The target is the glycine cleavage H-protein of Ignavigranum ruoffiae. Its site combines strand residues, neighboring loops and a small piece of helix, and the binder is a nanobody.

Target sequence: MKKDKELLYKLIEGKLNRVYLHPDTLAEIGEVEYINLHAAGPVEAGQVVANIEAEKAAIEIPIEKTGAIVKTNASVEAMPQILSLNKADENWLFEFEEA

Starting nanobody: QVQLVESGGGLVQAGGSLRLSCAASGRLFDNDIMAWFRQAPGKEREFVAAVSYGGSARYADSVKGRFTISRDNAKNTVFLQMNSLKPEDTAVYYCAAFLLSRDSRGSYATVYWGQGTQVTVSS

Backbone model:
């Protein structure tokens, strides 16, 4: 299933975005038990950038745009429970620069 | 810190070949990725090819079998050999370098872009 809502992009400046798991997706899959993030570097539109195992589903999340992951958040891989917090400074997946 | 200069672009007839070069000035690390992107008029910039420091290459589907990326680590230079060129390959081609690092908080990339070189494929 291809959705335009698995990731939420929040523009910070220029082409730099902070990227979150979309709240609708989180509600659908339940509590996240495991997440693995693609390492920083170049990515092509359609490339899988996160693998998630949750209560109700296991999903792969493709990036929608070509560019670069410039910074990943290892805290969410270490403690997936962070993804359920309403704290935007903590529950982001990565920062992404459009090509 | 790092400057990238592309060369080798130009006008070529369909079916022809070109070889692009990108020279990096400044210091690259031994886990860096070098890549080519392209942008046709009115379109978003798209990925073409990337090569790791160790020589592992990846290609966009549209260029597989026709383009070859390679690098000379001693000269800090990346190449794109473009064969069997099509009018659809017409674009500005950009070199990029991704300086990678990681620590306990995550992984990081610093991205440097070249100024681009025009490739025009005429039918």
């Amino acid at each position: 299933m291809k959705k335009d809502k698995e990731l939420l992009y929040k523009l910070i400046e220029g082409k730099l975005n902070r990227v979150y798991l979309h709240p609708d997706t989180l509600a659908e899959i339940g509590e996240v038990e495991y997440i693995n993030l693609h390492a920083a570097g170049p990515v092509e539109a359609g490339q899988v950038v996160a693998n998630i195992e949750a209560e109700k589903a296991a999903i792969e999340i493709p990036i929608e745009k070509t560019g670069a992951i410039v910074k990943t958040n290892a805290s969410v891989e270490a403690m997936p429970q962070i993804l359920s917090l309403n704290k935007a400074d903590e529950n982001w997946l990565f920062e992404f620069e459009e090509a | 810190q790092v400057q990238l200069v592309e060369s080798g672009g130009g006008l070529v007839q369909a079916g022809g070949s070109l070889r692009l070069s990108c020279a990096a000035s400044g210091r690259l690390f031994d886990n860096d990725i070098m890549a080519w992107f392209r942008q046709a008029p009115g379109k978003e910039r798209e990925f073409v090819a990337a090569v790791s420091y160790g020589g592992s290459a990846r290609y966009a589907d549209s260029v597989k079998g026709r383009f070859t990326i390679s690098r000379d680590n001693a000269k800090n230079t990346v190449f794109l050999q473009m064969n069997s060129l099509k009018p659809e390959d017409t674009a500005v081609y950009y070199c990029a370098a991704f300086l990678l690092s990681r620590d306990s908080r995550g992984s990081y990339a610093t991205v440097y872009w070249g100024q681009g070189t025009q490739v025009t494929v005429s039918s």

All structures and binding effects here are computed predictions, not laboratory measurements. Numbering is sequential along each chain, with no antibody scheme, and residues are the binder's unless labelled as the target's.

At the start, CDR3 makes backbone hydrogen bonds with target V70, T72 and A74, while I33 and F98 rest against target P42. Each candidate is built from and compared with the reference, the best design so far.

The first candidate is A109V. This CDR3 alanine lies against target A40 and pairs its backbone with target V70. Under A109V, predicted affinity goes down sharply, and no reliable complex emerges. A branched side chain probably crowds the spot where the backbones meet.

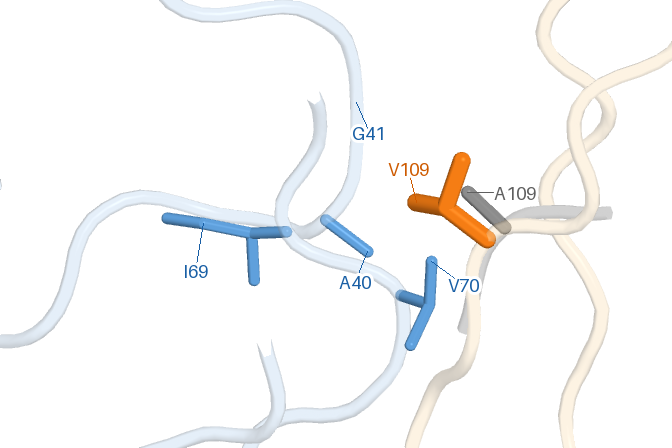
A109V (old side chain gray, new orange) is overlaid on the reference pose beside target A40 and V70 (blue). Only one of the repeated predictions is pictured each time, with dashes for its possible hydrogen bonds; the text goes by what most predictions agree on, which may be fewer bonds.

Next comes F98I+Y108Q+V111F, all in CDR3. F98 covers target G41, P42 and A68, Y108 leans on target K71, and V111 grazes target A68 and V70. These mutations greatly reduce predicted affinity. The binder cannot be placed with confidence, and either the lost rings or the added bulk could be responsible.

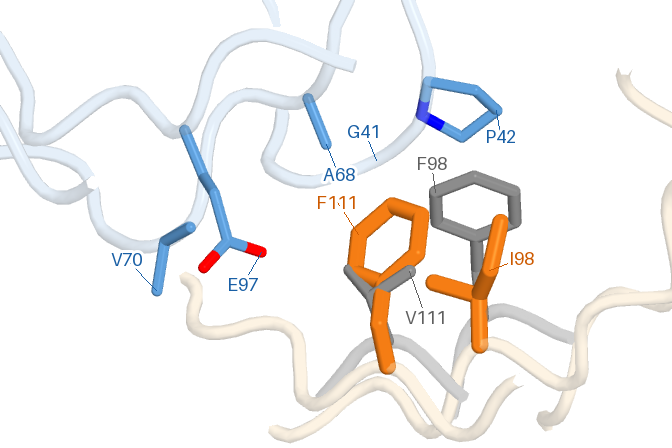
F98I and V111F are shown with target G41, P42, A68 and V70.

In R58L+R105Q+Y108V, the original residues supply a salt bridge from CDR2 to target E44, a backbone hydrogen bond to target A74, and packing against target K71, respectively. For this variant, modelled affinity declines steeply, leaving no trustworthy contacts. Leucine cannot form a salt bridge and valine lacks tyrosine's reach, but their effects cannot be separated.

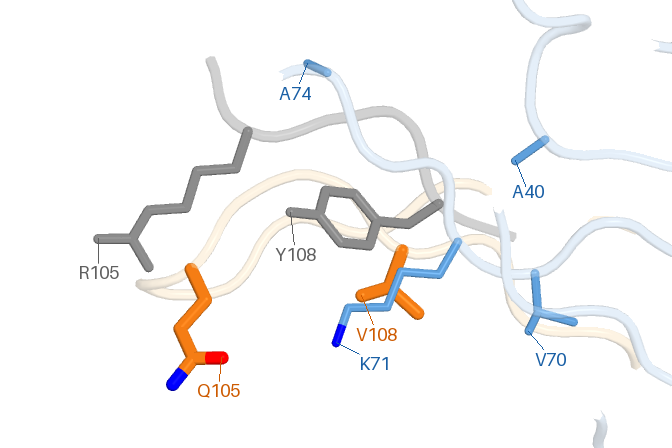
R105Q and Y108V are overlaid near target K71 and A74.

I33Y+L100N+R105E changes the CDR1 contact with target P42, a leucine that brushes target A40 and G41, and the arginine bonded to target A74. Under these mutations, computed affinity falls far, with no convincing pose. Tyrosine may be too large beside the proline, though the other changes could also contribute.

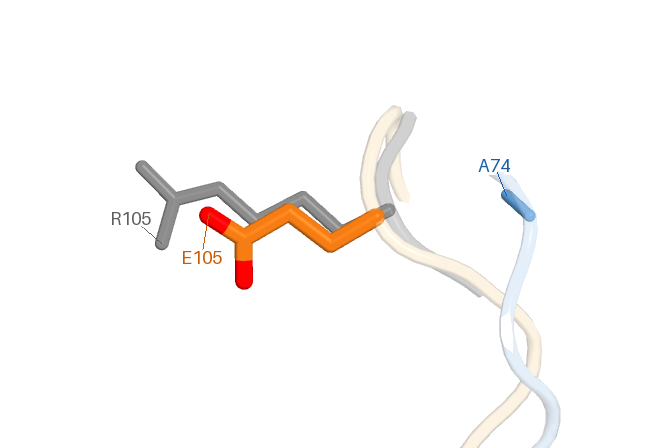
R105E is shown beside target A74.

S107W replaces a CDR3 serine that hydrogen-bonds to the backbone of target A40 and, through both backbone and side chain, to target T72. The mutation severely reduces predicted affinity, and the binding arrangement becomes uncertain. Tryptophan probably cannot reproduce the short hydroxyl's bonds.

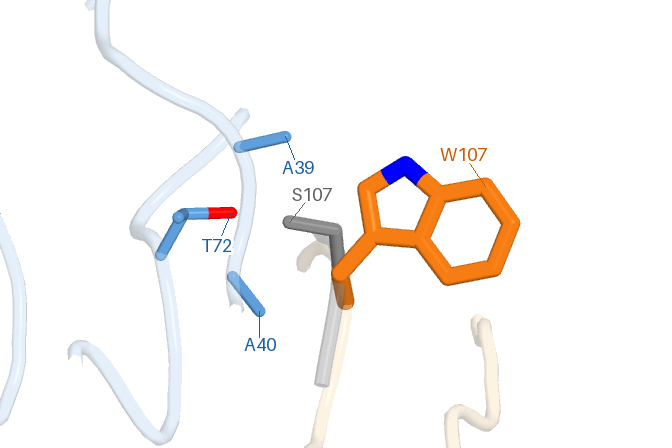
S107W is shown with target A39, A40 and T72.

Y108K puts lysine in place of the ring lying against target K71. For this variant, expected affinity declines sharply, and no dependable complex is found. Repulsion between lysines is one possible cause, and lost aromatic packing is another.

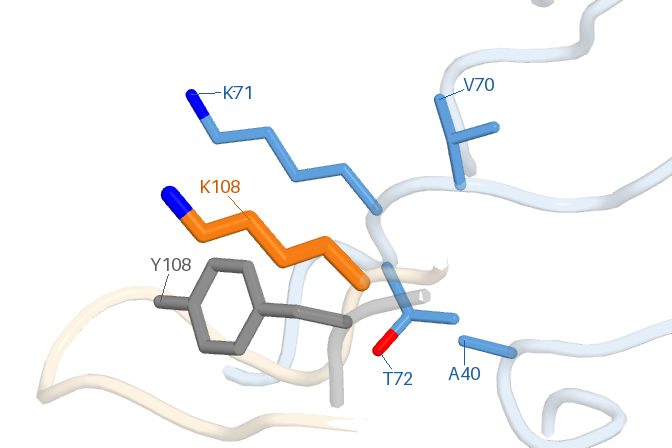
Y108K is overlaid near target V70, K71 and T72.

S107Y exchanges the serine bridging target A40 and T72 for tyrosine. Under S107Y, predicted affinity drops steeply and the pose is unresolved. Tyrosine has a hydroxyl too, but presumably holds it too far out to reach the same partners.

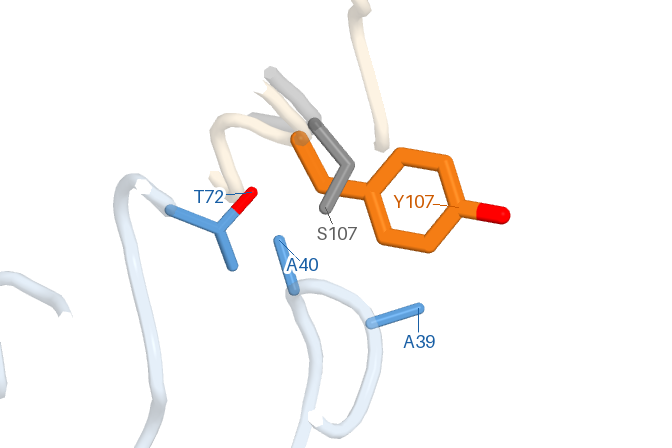
S107Y is overlaid beside target A39, A40 and T72.

Y108D swaps the ring against target K71 for an acid. This mutation greatly reduces computed affinity, with no credible interface. Since both charges fare badly, the likelier explanation is loss of the ring, which can pack along a lysine's hydrocarbon stem.

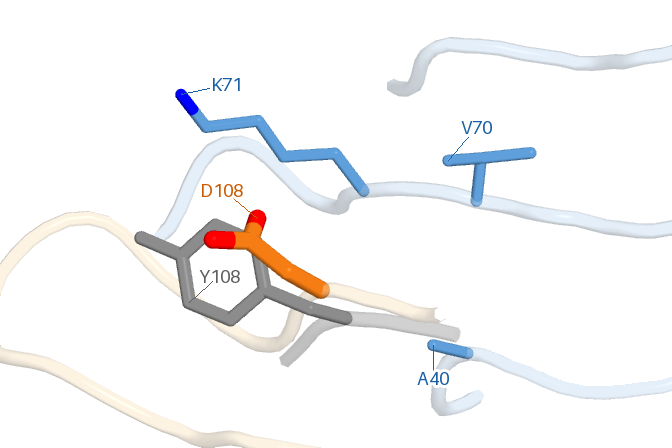
Y108D is shown with target A40, V70 and K71.

D30S+S107N+A109V alters a CDR1 aspartate with no lasting contact, plus the serine and alanine that hold target A40, V70 and T72. For this variant, predicted affinity declines heavily and placement is unreliable. A109V was already damaging alone, so little follows about the other mutations.

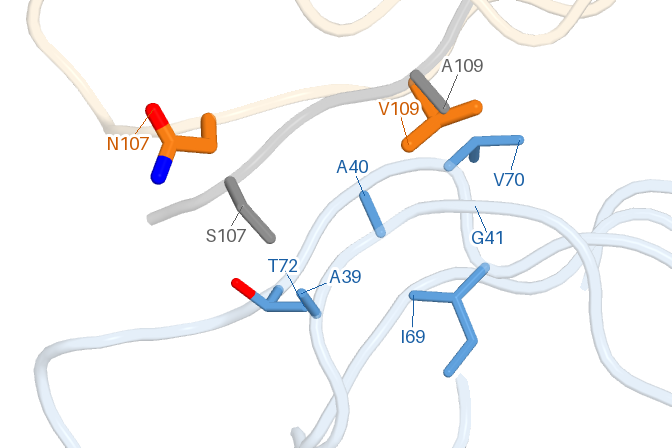
S107N and A109V are overlaid near target A40, V70 and T72.

S52D adds negative charge at a CDR2 serine that has no stable contact with the target. Under S52D, predicted affinity goes up, and this candidate becomes the reference. D52 has no regular partner either, so its contacts do not explain the gain. R58 now hydrogen-bonds to target Q47 and the backbone of target P42 instead of pairing with target E44, which may reflect an indirect effect on CDR2.

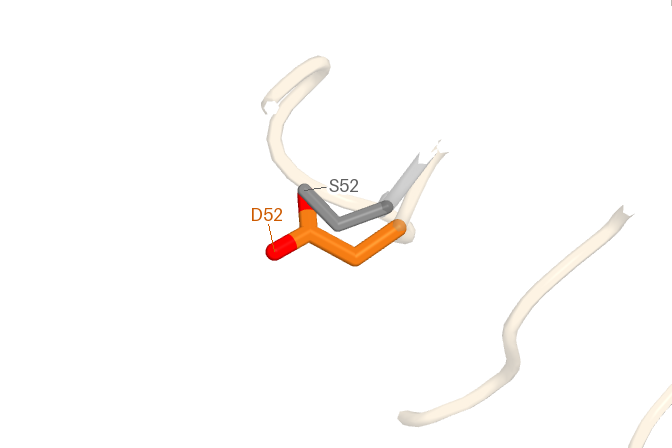
S52D is shown with no target residue close enough to draw.

Y108F removes only the hydroxyl from the ring on target K71. The mutation reduces modelled affinity, though less drastically than the earlier replacements here. F108 still lies against that lysine. The ring thus seems to sustain the pose, while the hydroxyl adds something the contacts do not reveal.

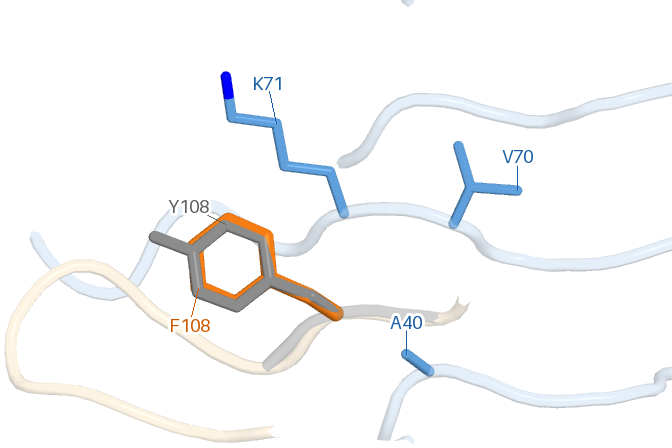
Y108F is shown with target A40, V70 and K71.

In A50L+R58E+L100M, the CDR2 alanine has no persistent contact, the arginine bonds to target P42 and Q47, and the leucine skims target A40 and G41. For this variant, predicted affinity declines. L50 gains packing against target P42 and M100 remains marginal, but E58 loses the arginine's contacts. That loss plausibly outweighs the new packing, since glutamate cannot donate a hydrogen bond to a backbone carbonyl.

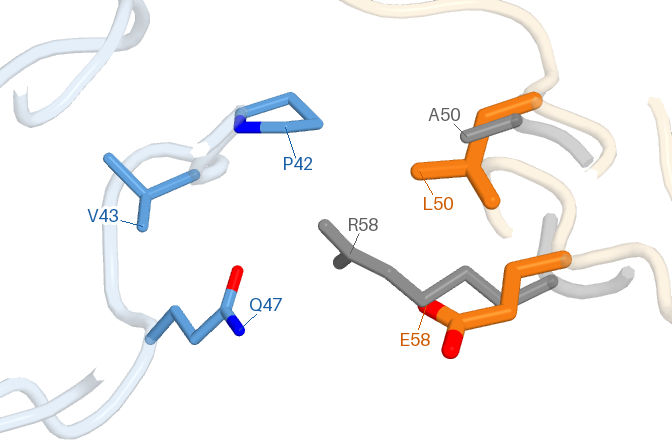
A50L and R58E are shown with target P42, V43 and Q47.

G54N+S56D+R105G changes two CDR2 residues without regular target partners and the arginine whose backbone bonds to target A74. Under these mutations, computed affinity goes up, and all three join S52D in the reference. N54 and D56 form no lasting contacts, while G105 keeps the backbone bond, which needs no side chain. Altered loop geometry or a more negative charge might help, but no single mutation can be credited.

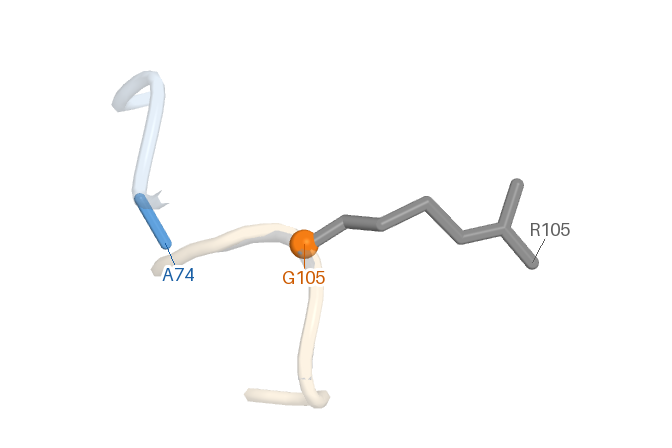
R105G is shown beside target A74.

N54G+S107N+A109I restores glycine at a noncontacting position and enlarges the two small residues holding target A40, V70 and T72. The combination strongly reduces predicted affinity, and no clear binding mode remains. Crowding in CDR3 is the likely cause, as isoleucine is branched like valine and larger still.

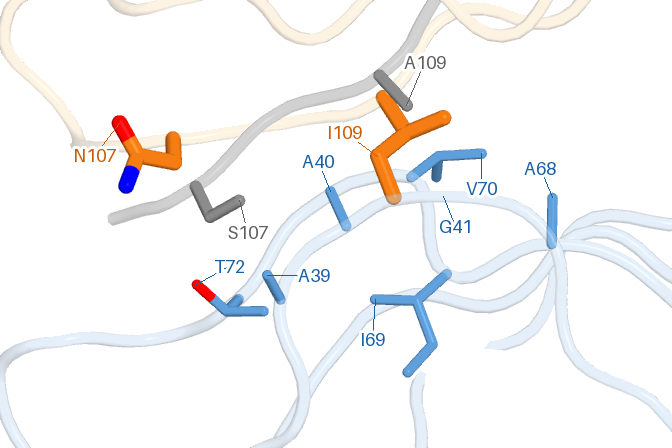
S107N and A109I are overlaid near target A40, V70 and T72.

L100M+S104G+S107A changes a leucine lightly touching target A40 and G41, a serine grazing target A74, and the serine bonded to target A40 and T72. For this variant, expected affinity declines sharply, without a reliable pose. The missing hydroxyl at 107 is a reasonable suspect, although this candidate does not isolate it.

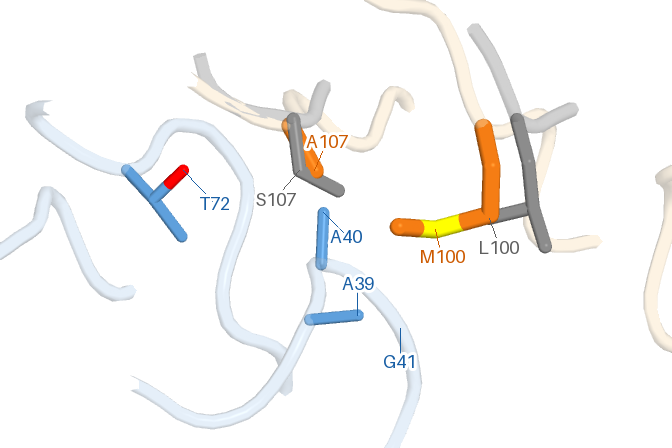
L100M and S107A are overlaid near target A40, G41 and T72.

S107G simply removes the side chain between target A40 and T72. Under S107G, predicted affinity falls steeply, and the complex is poorly defined. Bulk cannot explain this result. With both larger and smaller residues disfavored, the position appears to need serine's precisely placed hydroxyl.

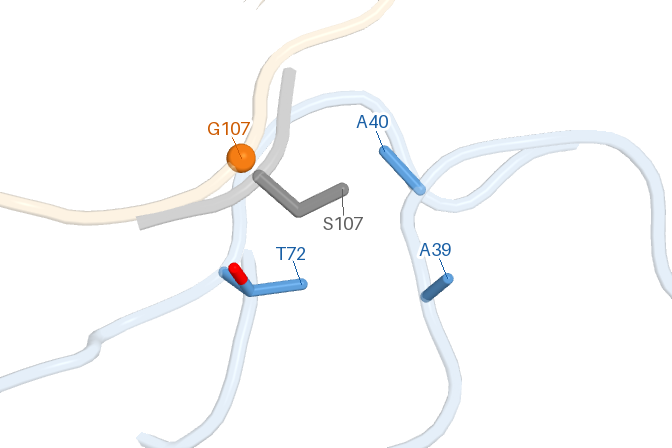
S107G is shown with target A39, A40 and T72.

R58L+G105N+A109V replaces residues that hydrogen-bond to the backbones of target P42, A74 and V70, respectively. These mutations greatly reduce modelled affinity, and the new contacts cannot be trusted. A109V could account for this by itself, so the cost of losing R58 remains uncertain.

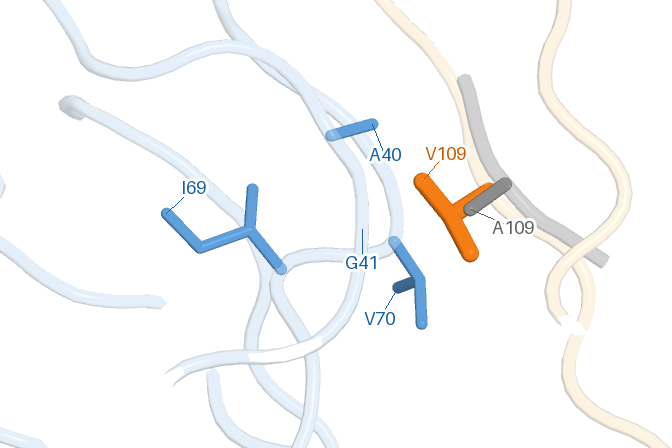
A109V is overlaid beside target A40, G41, I69 and V70.

The best design overall is S52D+G54N+S56D+R105G. It is predicted to bind far better than the start, through a confidently modelled interface.

Final sequence: QVQLVESGGGLVQAGGSLRLSCAASGRLFDNDIMAWFRQAPGKEREFVAAVDYNGDARYADSVKGRFTISRDNAKNTVFLQMNSLKPEDTAVYYCAAFLLSRDSGGSYATVYWGQGTQVTVSS

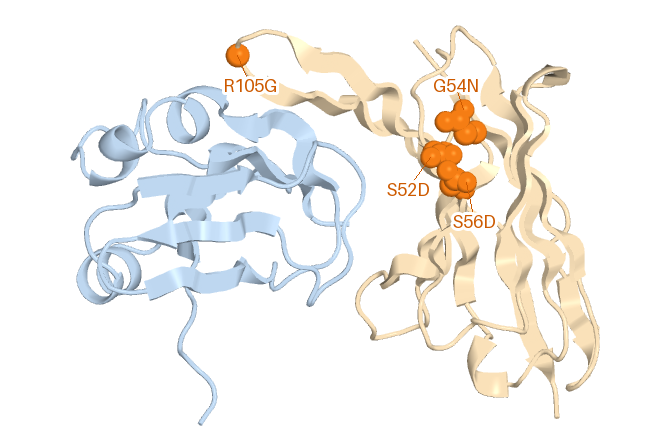
The final complex shows the target in pale blue and the binder in pale orange, with mutated side chains as orange spheres.

For this target, the predictions favor a CDR3 whose backbone pairs with target V70, T72 and A74. They favor serine at 107 for hydrogen bonding, tyrosine at 108 to lie against target K71, and a small alanine at 109 beside target A40, while glycine suffices at 105. Around target P42, the best design keeps hydrophobic I33 and F98 and the hydrogen-bond donor R58, although none was varied alone. The unvaried framework completes the interface, with F47 against target E44 and F37, R45 and W113 around target A99.

The predicted gains come with acidic or polar residues at noncontacting CDR2 positions, in one case together with R105G. The changes to avoid are branching at 109, replacing the serine at 107, and removing the ring or even the hydroxyl at 108.